Q: What chemical problem does this site on the YdhG-like domain-containing protein from Pseudomonas pose?

A: It mixes aromatic and aliphatic side chains with charged groups and exposed loop backbone. A binder has to cover nonpolar surface while leaving polar groups with partners or access to water.

Q: The target sequence is: MITDARDAAKYVEYYSSIESPQVREAFCMLVGAISATKNYDCSPWTLGGLERSIGIFSASDGSCPFSFVSNHNWLLFYFRLPSFKTEHHSLKALSVEFGEVNEKPDGERTIKLRSVDDVRRLLRIINIF

The starting antibody Fv, numbered sequentially along VH and along VL, is: VH: EVQLVESGGGLVKPGGSLKLSCAASGFTFSKYLMSWVRQTPEKRLELVAHITASGSRTYYPDTVKGRFTISRDNAKNTLYLQMSSLKSEDTAMYYCTRDYEHLGVYEYWGQGTTLTVSS VL: DIVMTQSHKFMSTSVGDRVSITCKASQDILKFVAWYQQRPGQSPKLLIYSASLRYTGVPDRFTGSGSGTDFTFTISSVQAEDLAVYYCQQAFSLPLTFGGGTKLEIK

Computed backbone of the complex, before any changes:
Amino acid sequence: MITDARDAAKYVEYYSSIESPQVREAFCMLVGAISATKNYDCSPWTLGGLERSIGIFSASDGSCPFSFVSNHNWLLFYFRLPSFKTEHHSLKALSVEFGEVNEKPDGERTIKLRSVDDVRRLLRIINIF
Amino acid sequence: EVQLVESGGGLVKPGGSLKLSCAASGFTFSKYLMSWVRQTPEKRLELVAHITASGSRTYYPDTVKGRFTISRDNAKNTLYLQMSSLKSEDTAMYYCTRDYEHLGVYEYWGQGTTLTVSS
Amino acid sequence: DIVMTQSHKFMSTSVGDRVSITCKASQDILKFVAWYQQRPGQSPKLLIYSASLRYTGVPDRFTGSGSGTDFTFTISSVQAEDLAVYYCQQAFSLPLTFGGGTKLEIK
């Protein structure tokens, strides 16, 4: 949960870039839930040219199994390659829960989160507690 | 241009201590998981330590746990390896490495610095 | 610890040949394998990660395949500059471990 002072400013910047009030609430719930667990750490992450990106880092090995990008009207949530070590969900199962699921050429998957309900479903599916 | 430059290697007697440094430039050092990987005279590669981007968590294999300490100074863009209770089997080339997108693979390696532990 | 075994320490080939180097994991590691090249006097270089994904700037002649426990690294048409030792590495669990290396010699 240690936050660099530069990280705090980035969280405010990313939150402020969101236009939808429902997505702003979702942002706060997701960051809060991850920050409350001992299994993962959140940090702003601009590696690889991604704008408004937050990494979700494994406390056990320092890998980054998940990340998300704040957009005006959704959070784009990534199942990054390390997530497949422990969190295996079929494309079909994710599509049932979230509708739009995109699979990248490298095997990463993304979903859009538009509400706190979307975040609650996500938190139930991934093993962060 | 990403650069990783190790220093501090040398000749040490068994039981001795030595501290390695790695100067990083050309990237935002504080955002990357960093590791020390050594190459023995037999050309085997071994992870000796890793440290998370913030420095909050470290890992050591059993072969060096309790004897080696990895640390970082994100303000100075420098990675360290403090080694103590050195043994002849610690003789190796020590590389500073940068993890690729937190995938557990090493995309950048320095030139290495040599540690020799000999009577 | 997960043991990565490269059964051939040495392989001899000619420019233009296709060569494959194998690596076996002591347990199922899905696709979490990387391949490195180390030329004489140089540091290792990442070529392949996640079993089959090419790192930025790596020529198309270098490919990787496999999943589970059996992994293969292939050079489709060997070049003179491919004289090196090739290492596999599992990225599945700590400690991250390397194979013993396969030295490719060019005739």

What kind of evidence is there for the mutations?

A: All structures and binding effects here are computed predictions rather than laboratory measurements. Each trial is compared with its parent, the best design so far.

Q: Does VH E101Q compromise recognition of the target?

A: No, predicted recognition is essentially unaffected. In CDR-H3, E101 holds target R80 through a backbone hydrogen bond and a salt bridge. Neutral glutamine keeps the bond but loses the bridge, while VH H50 gains a hydrogen bond to the backbone of target D61. The charge seems dispensable, but the parent stays.

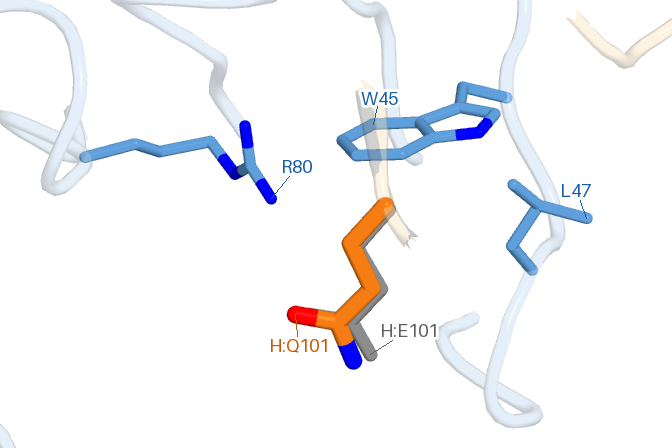
VH E101Q is shown with the old side chain gray, the new one orange, and target W45, L47 and R80 blue. Dashes in these pictures mark polar contacts in a single prediction; the text counts only contacts that most of the models share.

Q: If VH H102L were made, would binding suffer?

A: Yes, predicted binding would suffer badly. This CDR-H3 histidine nestles against target W45, F57, S63 and C64 and hydrogen-bonds to the backbones of G62 and C64. The leucine variant cannot be placed reliably, perhaps because a branched side chain substitutes poorly for a flat ring.

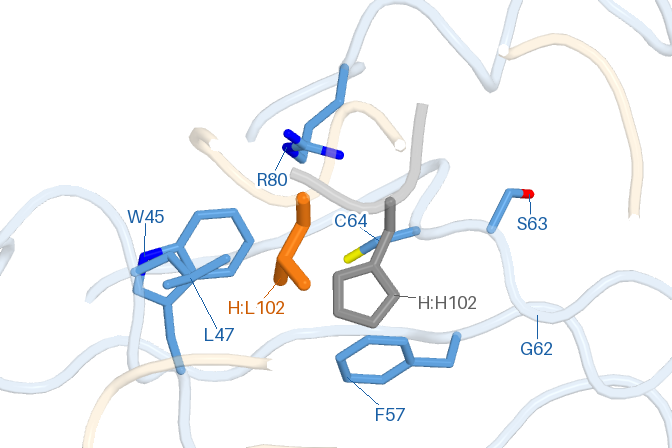
VH H102L is shown with target W45, F57, G62, S63 and C64.

Q: What does VH H102F do to the binder's affinity?

A: It raises predicted affinity, making this the new parent. Phenylalanine keeps the packing against target W45, F57, S63 and C64, though histidine's hydrogen bonds are absent in this model. VH K31 gains contact with target W45, and VH R57 loses its hydrogen bond to target A59. A larger, less polar ring plausibly suits this aromatic patch.

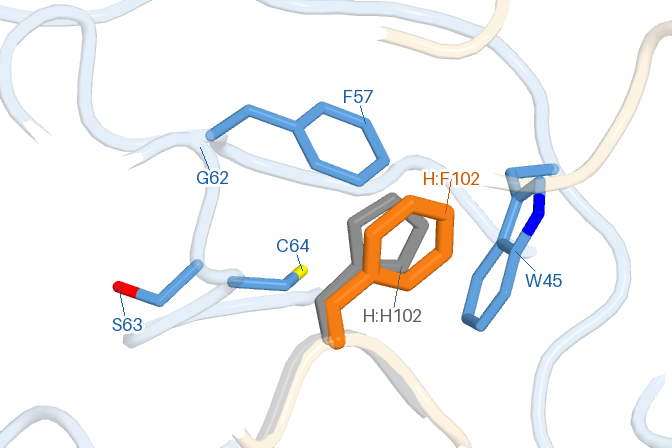
VH H102F appears beside target W45, F57, S63 and C64.

Q: Predict the direction in which VH S54V + VL F92M shifts affinity.

A: Upward; affinity is expected to rise, and both mutations carry forward. In CDR-H2, S54 has no persistent contact, and valine only grazes target T3. In CDR-L3, methionine lies against target K85 and bonds to it through the backbone, as phenylalanine does. VH E101 gains contact with target L47, while VH K31 leaves target W45. These small shifts neither explain the gain nor single out either mutation.

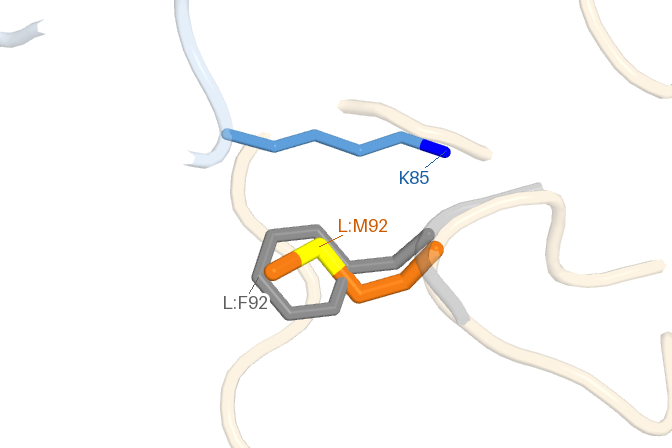
VL F92M is shown with target K85.

Q: Does VH R57W + VL M92L compromise recognition?

A: Yes, predicted recognition is severely compromised. In the parent, R57 of CDR-H2 pairs with target D41 and touches A59, while VL M92 rests against target K85. Tryptophan replaces a charge with a rigid bulky ring, and leucine adds branching. With no dependable model of the complex, the responsibility cannot be divided.

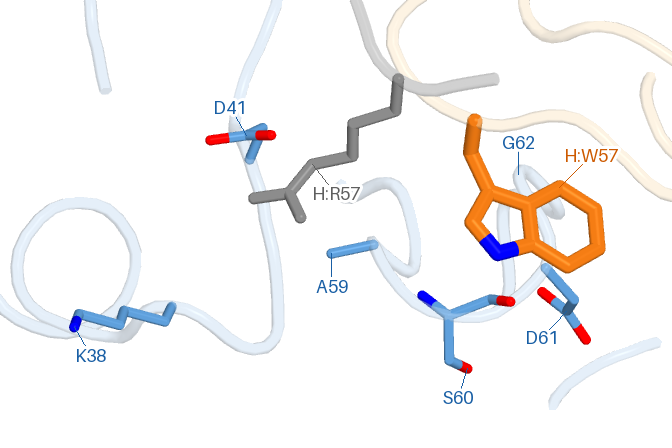
VH R57W appears with target K38, D41, A59 and S60.

Q: If VH F102I were made, would binding suffer?

A: Yes, modelled binding would suffer greatly. The parent's ring contacts target W45, F57, S63 and C64, with a backbone hydrogen bond to C64 as well. Isoleucine yields no convincing bound arrangement. As with leucine, this suggests that hydrophobicity without a ring is insufficient here.

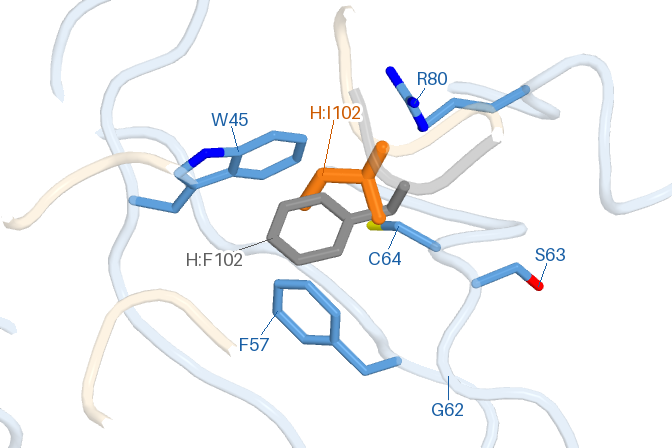
VH F102I is shown among target W45, F57, S63 and C64.

Q: What does VH G104L do to affinity?

A: It raises computed affinity, and the mutation joins the parent. This CDR-H3 glycine makes no lasting contact, whereas leucine reaches target D61 and S63. VH H50 and Y59 also gain hydrogen bonds to the target backbone at D61 and A59, respectively, although VH E101 loses contact with target L47. Leucine may fill unused space and help seat the target loop.

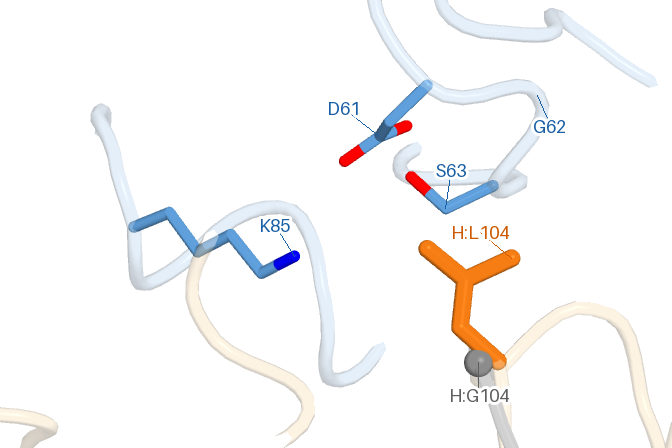
VH G104L appears beside target D61, G62, S63 and K85.

Q: Which way does VH L104Y shift affinity?

A: Downward; predicted affinity drops sharply. Tyrosine still touches target D61 and S63 and even adds hydrogen bonds to D61. However, VH R57 loses target D41 and A59, and VH Y59 loses its hydrogen bond to A59. The larger ring may disturb the neighbouring interface more than its new bonds repay.

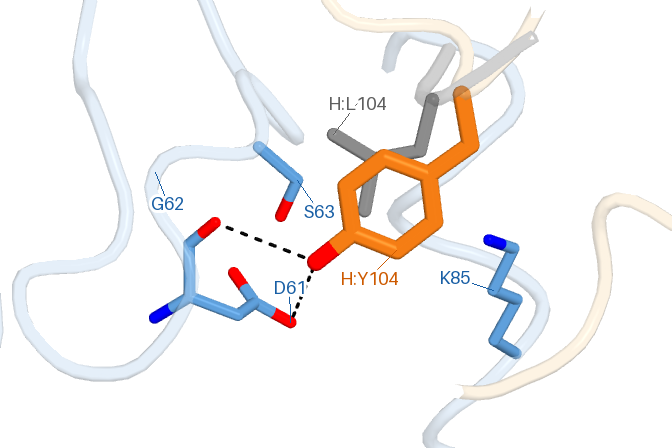
VH L104Y is shown with target D61, G62, S63 and K85.

Q: Does VH L104D compromise recognition?

A: Yes, heavily, according to the prediction. Aspartate forms a salt bridge with target K85 but gives up leucine's packing against D61 and S63. The bond from VH H50 to target D61 disappears, as do the contacts of VH R57 with target D41 and A59. Lost packing and a negative charge near D61 may outweigh the new bridge.

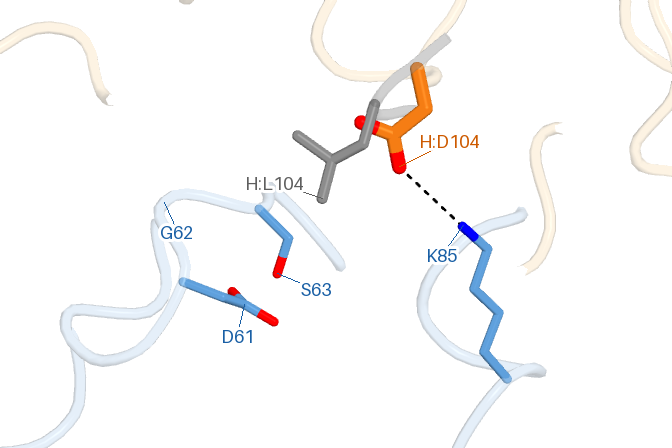
VH L104D appears with target D61, G62, S63 and K85.

Q: If VH F102Y were made, would binding suffer?

A: No, it is predicted to hold steady. Both rings contact target W45, L47, F57, S63 and C64, and the backbone bond to C64 persists. The hydroxyl appears tolerated without adding anything, so the parent keeps phenylalanine.

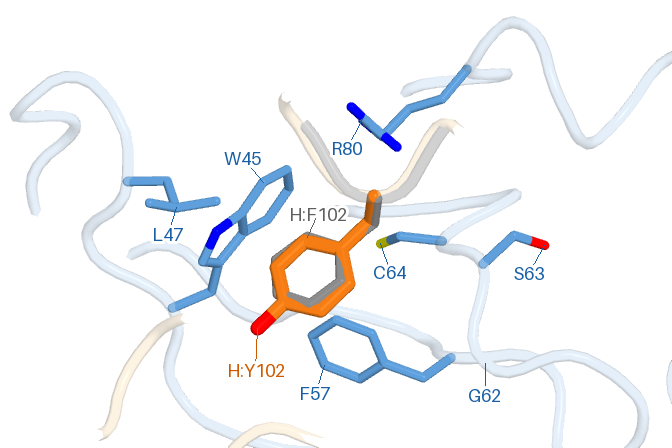
VH F102Y is shown among target W45, L47, F57, S63 and C64.

Q: What does VL M92S + L94N do to affinity?

A: It lowers predicted affinity substantially. Serine keeps the backbone bond to target K85 but loses methionine's packing. Also in CDR-L3, L94 rests against target D61, whereas asparagine merely brushes S60 and D61. VH H50 and Y59 lose hydrogen bonds to that loop too. Reduced nonpolar contact is a plausible cause, though neither mutation is isolated.

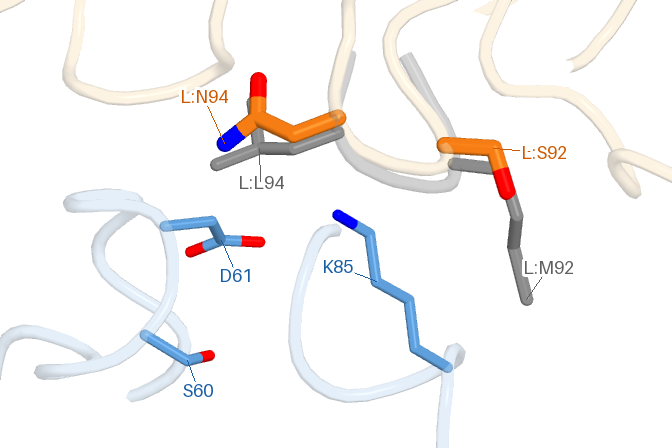
VL M92S + L94N appears with target S60, D61 and K85.

Q: Predict how VH L33S + F102I shifts affinity.

A: Downward; expected affinity falls steeply, and no trustworthy pose emerges. In the parent, L33 of CDR-H1 covers target G62, and VH F102 occupies the patch around target W45 and F57. F102I alone is very unfavorable in an earlier parent and could suffice here, leaving the effect of L33S unknown.

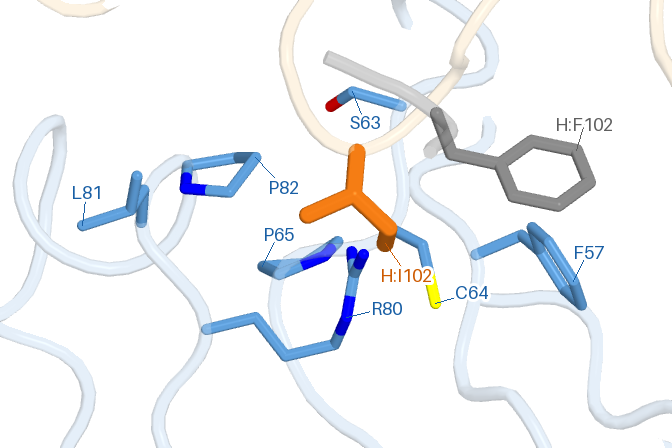
VH F102I is laid onto the parent's pose beside target F57, S63, C64 and R80.

Q: Does VH L103P + VL F32T compromise recognition?

A: Yes, computed recognition is far poorer. In the parent, L103 of CDR-H3 touches target P82, and F32 of CDR-L1 spans target L81, P82 and K85. The variant's placement is uncertain. Proline may distort its loop and threonine offers less surface than a ring, so either or both could be responsible.

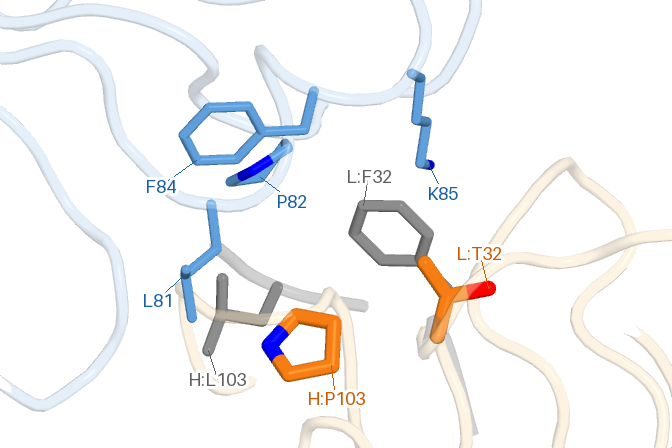
VH L103P + VL F32T is laid onto the parent's pose beside target L81, P82, F84 and K85.

Q: If VH L103V were made, would binding suffer?

A: No, modelled binding would hold steady, and the parent stays. Valine preserves leucine's contact with target P82, suggesting that a shorter nonpolar side chain suffices. VH K31 comes near the like charge of target K10, with no evident net cost.

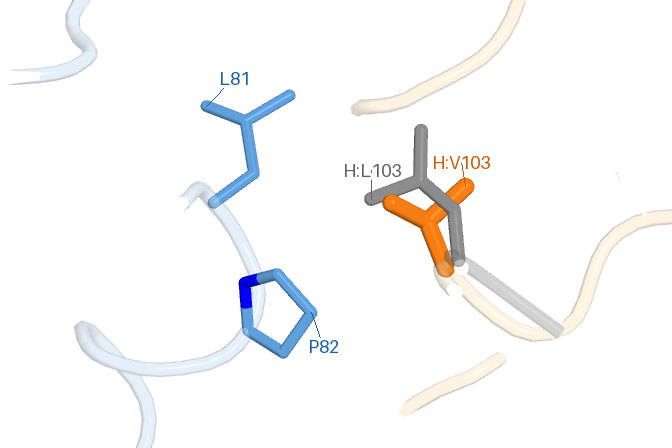
VH L103V is shown with target L81 and P82.

Q: What does VL F32W + L94Y do to affinity?

A: It lowers predicted affinity greatly. Tryptophan retains target L81 and K85 but trades P82 for F84, while tyrosine loses leucine's contact with target D61 and finds no stable replacement. New contacts from VH A53 to target W45 and VL L30 to target K85 do not compensate. Either larger side chain may fit poorly.

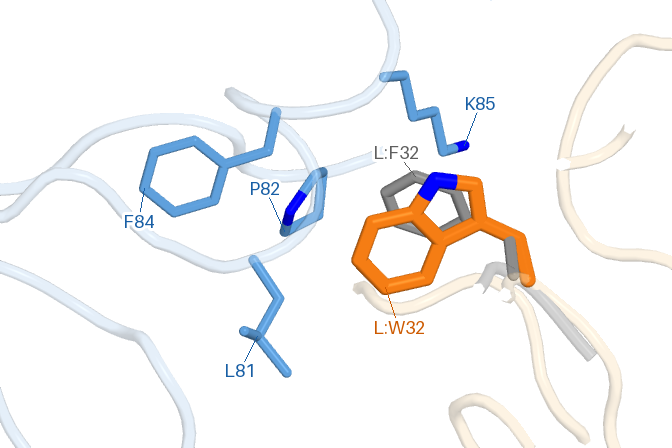
VL F32W appears beside target L81, P82, F84 and K85.

Q: In which direction does VH R57N shift affinity?

A: Neither; predicted affinity is about unchanged, so the parent keeps arginine. Asparagine exchanges the salt bridge to target D41 and packing against A59 for a hydrogen bond to the A59 backbone. VH Y59 loses contacts with target A59 and S60, while VH K31, Y32 and E101 gain contacts with target S43, W45 and G48, respectively. These changes may offset one another.

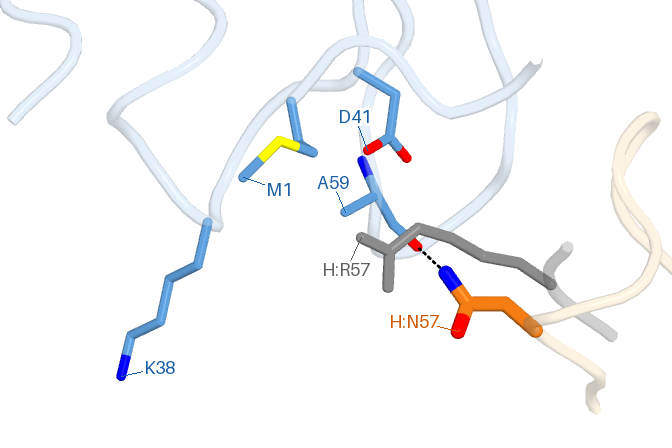
VH R57N is shown with target K38, D41 and A59.

Q: Which design is best overall?

A: The one carrying VH S54V + H102F + G104L and VL F92M. It is predicted to bind far better than the start, with a confidently modelled interface.

Its sequence is: VH: EVQLVESGGGLVKPGGSLKLSCAASGFTFSKYLMSWVRQTPEKRLELVAHITAVGSRTYYPDTVKGRFTISRDNAKNTLYLQMSSLKSEDTAMYYCTRDYEFLLVYEYWGQGTTLTVSS VL: DIVMTQSHKFMSTSVGDRVSITCKASQDILKFVAWYQQRPGQSPKLLIYSASLRYTGVPDRFTGSGSGTDFTFTISSVQAEDLAVYYCQQAMSLPLTFGGGTKLEIK

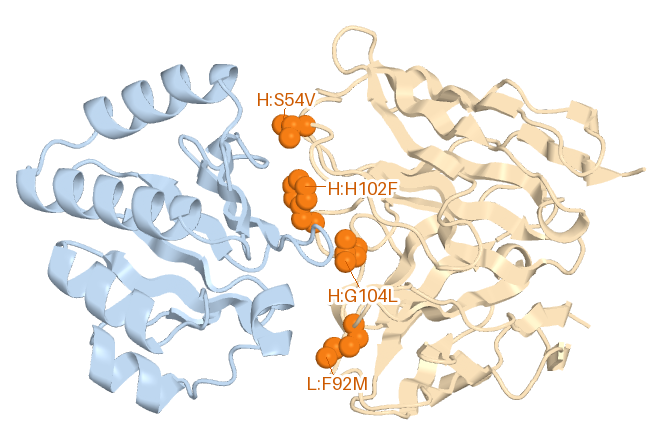
The final complex shows the target in pale blue and the binder in pale orange, with side chains that differ from the start as orange spheres.

Q: What does this target want from a binder?

A: The predictions favor a phenylalanine or tyrosine ring at VH 102, against target W45 and F57, and leucine at VH 104, against target D61 and S63. VH 103 can cover target P82 with leucine or valine. They also favor keeping VL F32, M92 and L94 as nonpolar contacts around target P82, K85 and D61, although that evidence, like the case for VH V54, comes from paired mutations. The salt bridges at VH 57 and 101 each appear replaceable with a neutral amide.

They argue against leucine or isoleucine at VH 102 and tyrosine or aspartate at VH 104. Less certainly, they discourage proline at VH 103, tryptophan at VH 57, and small polar or bulkier replacements at those VL contacts. In these models, a new hydrogen bond or salt bridge is no assurance of improvement when the surrounding fit is disturbed.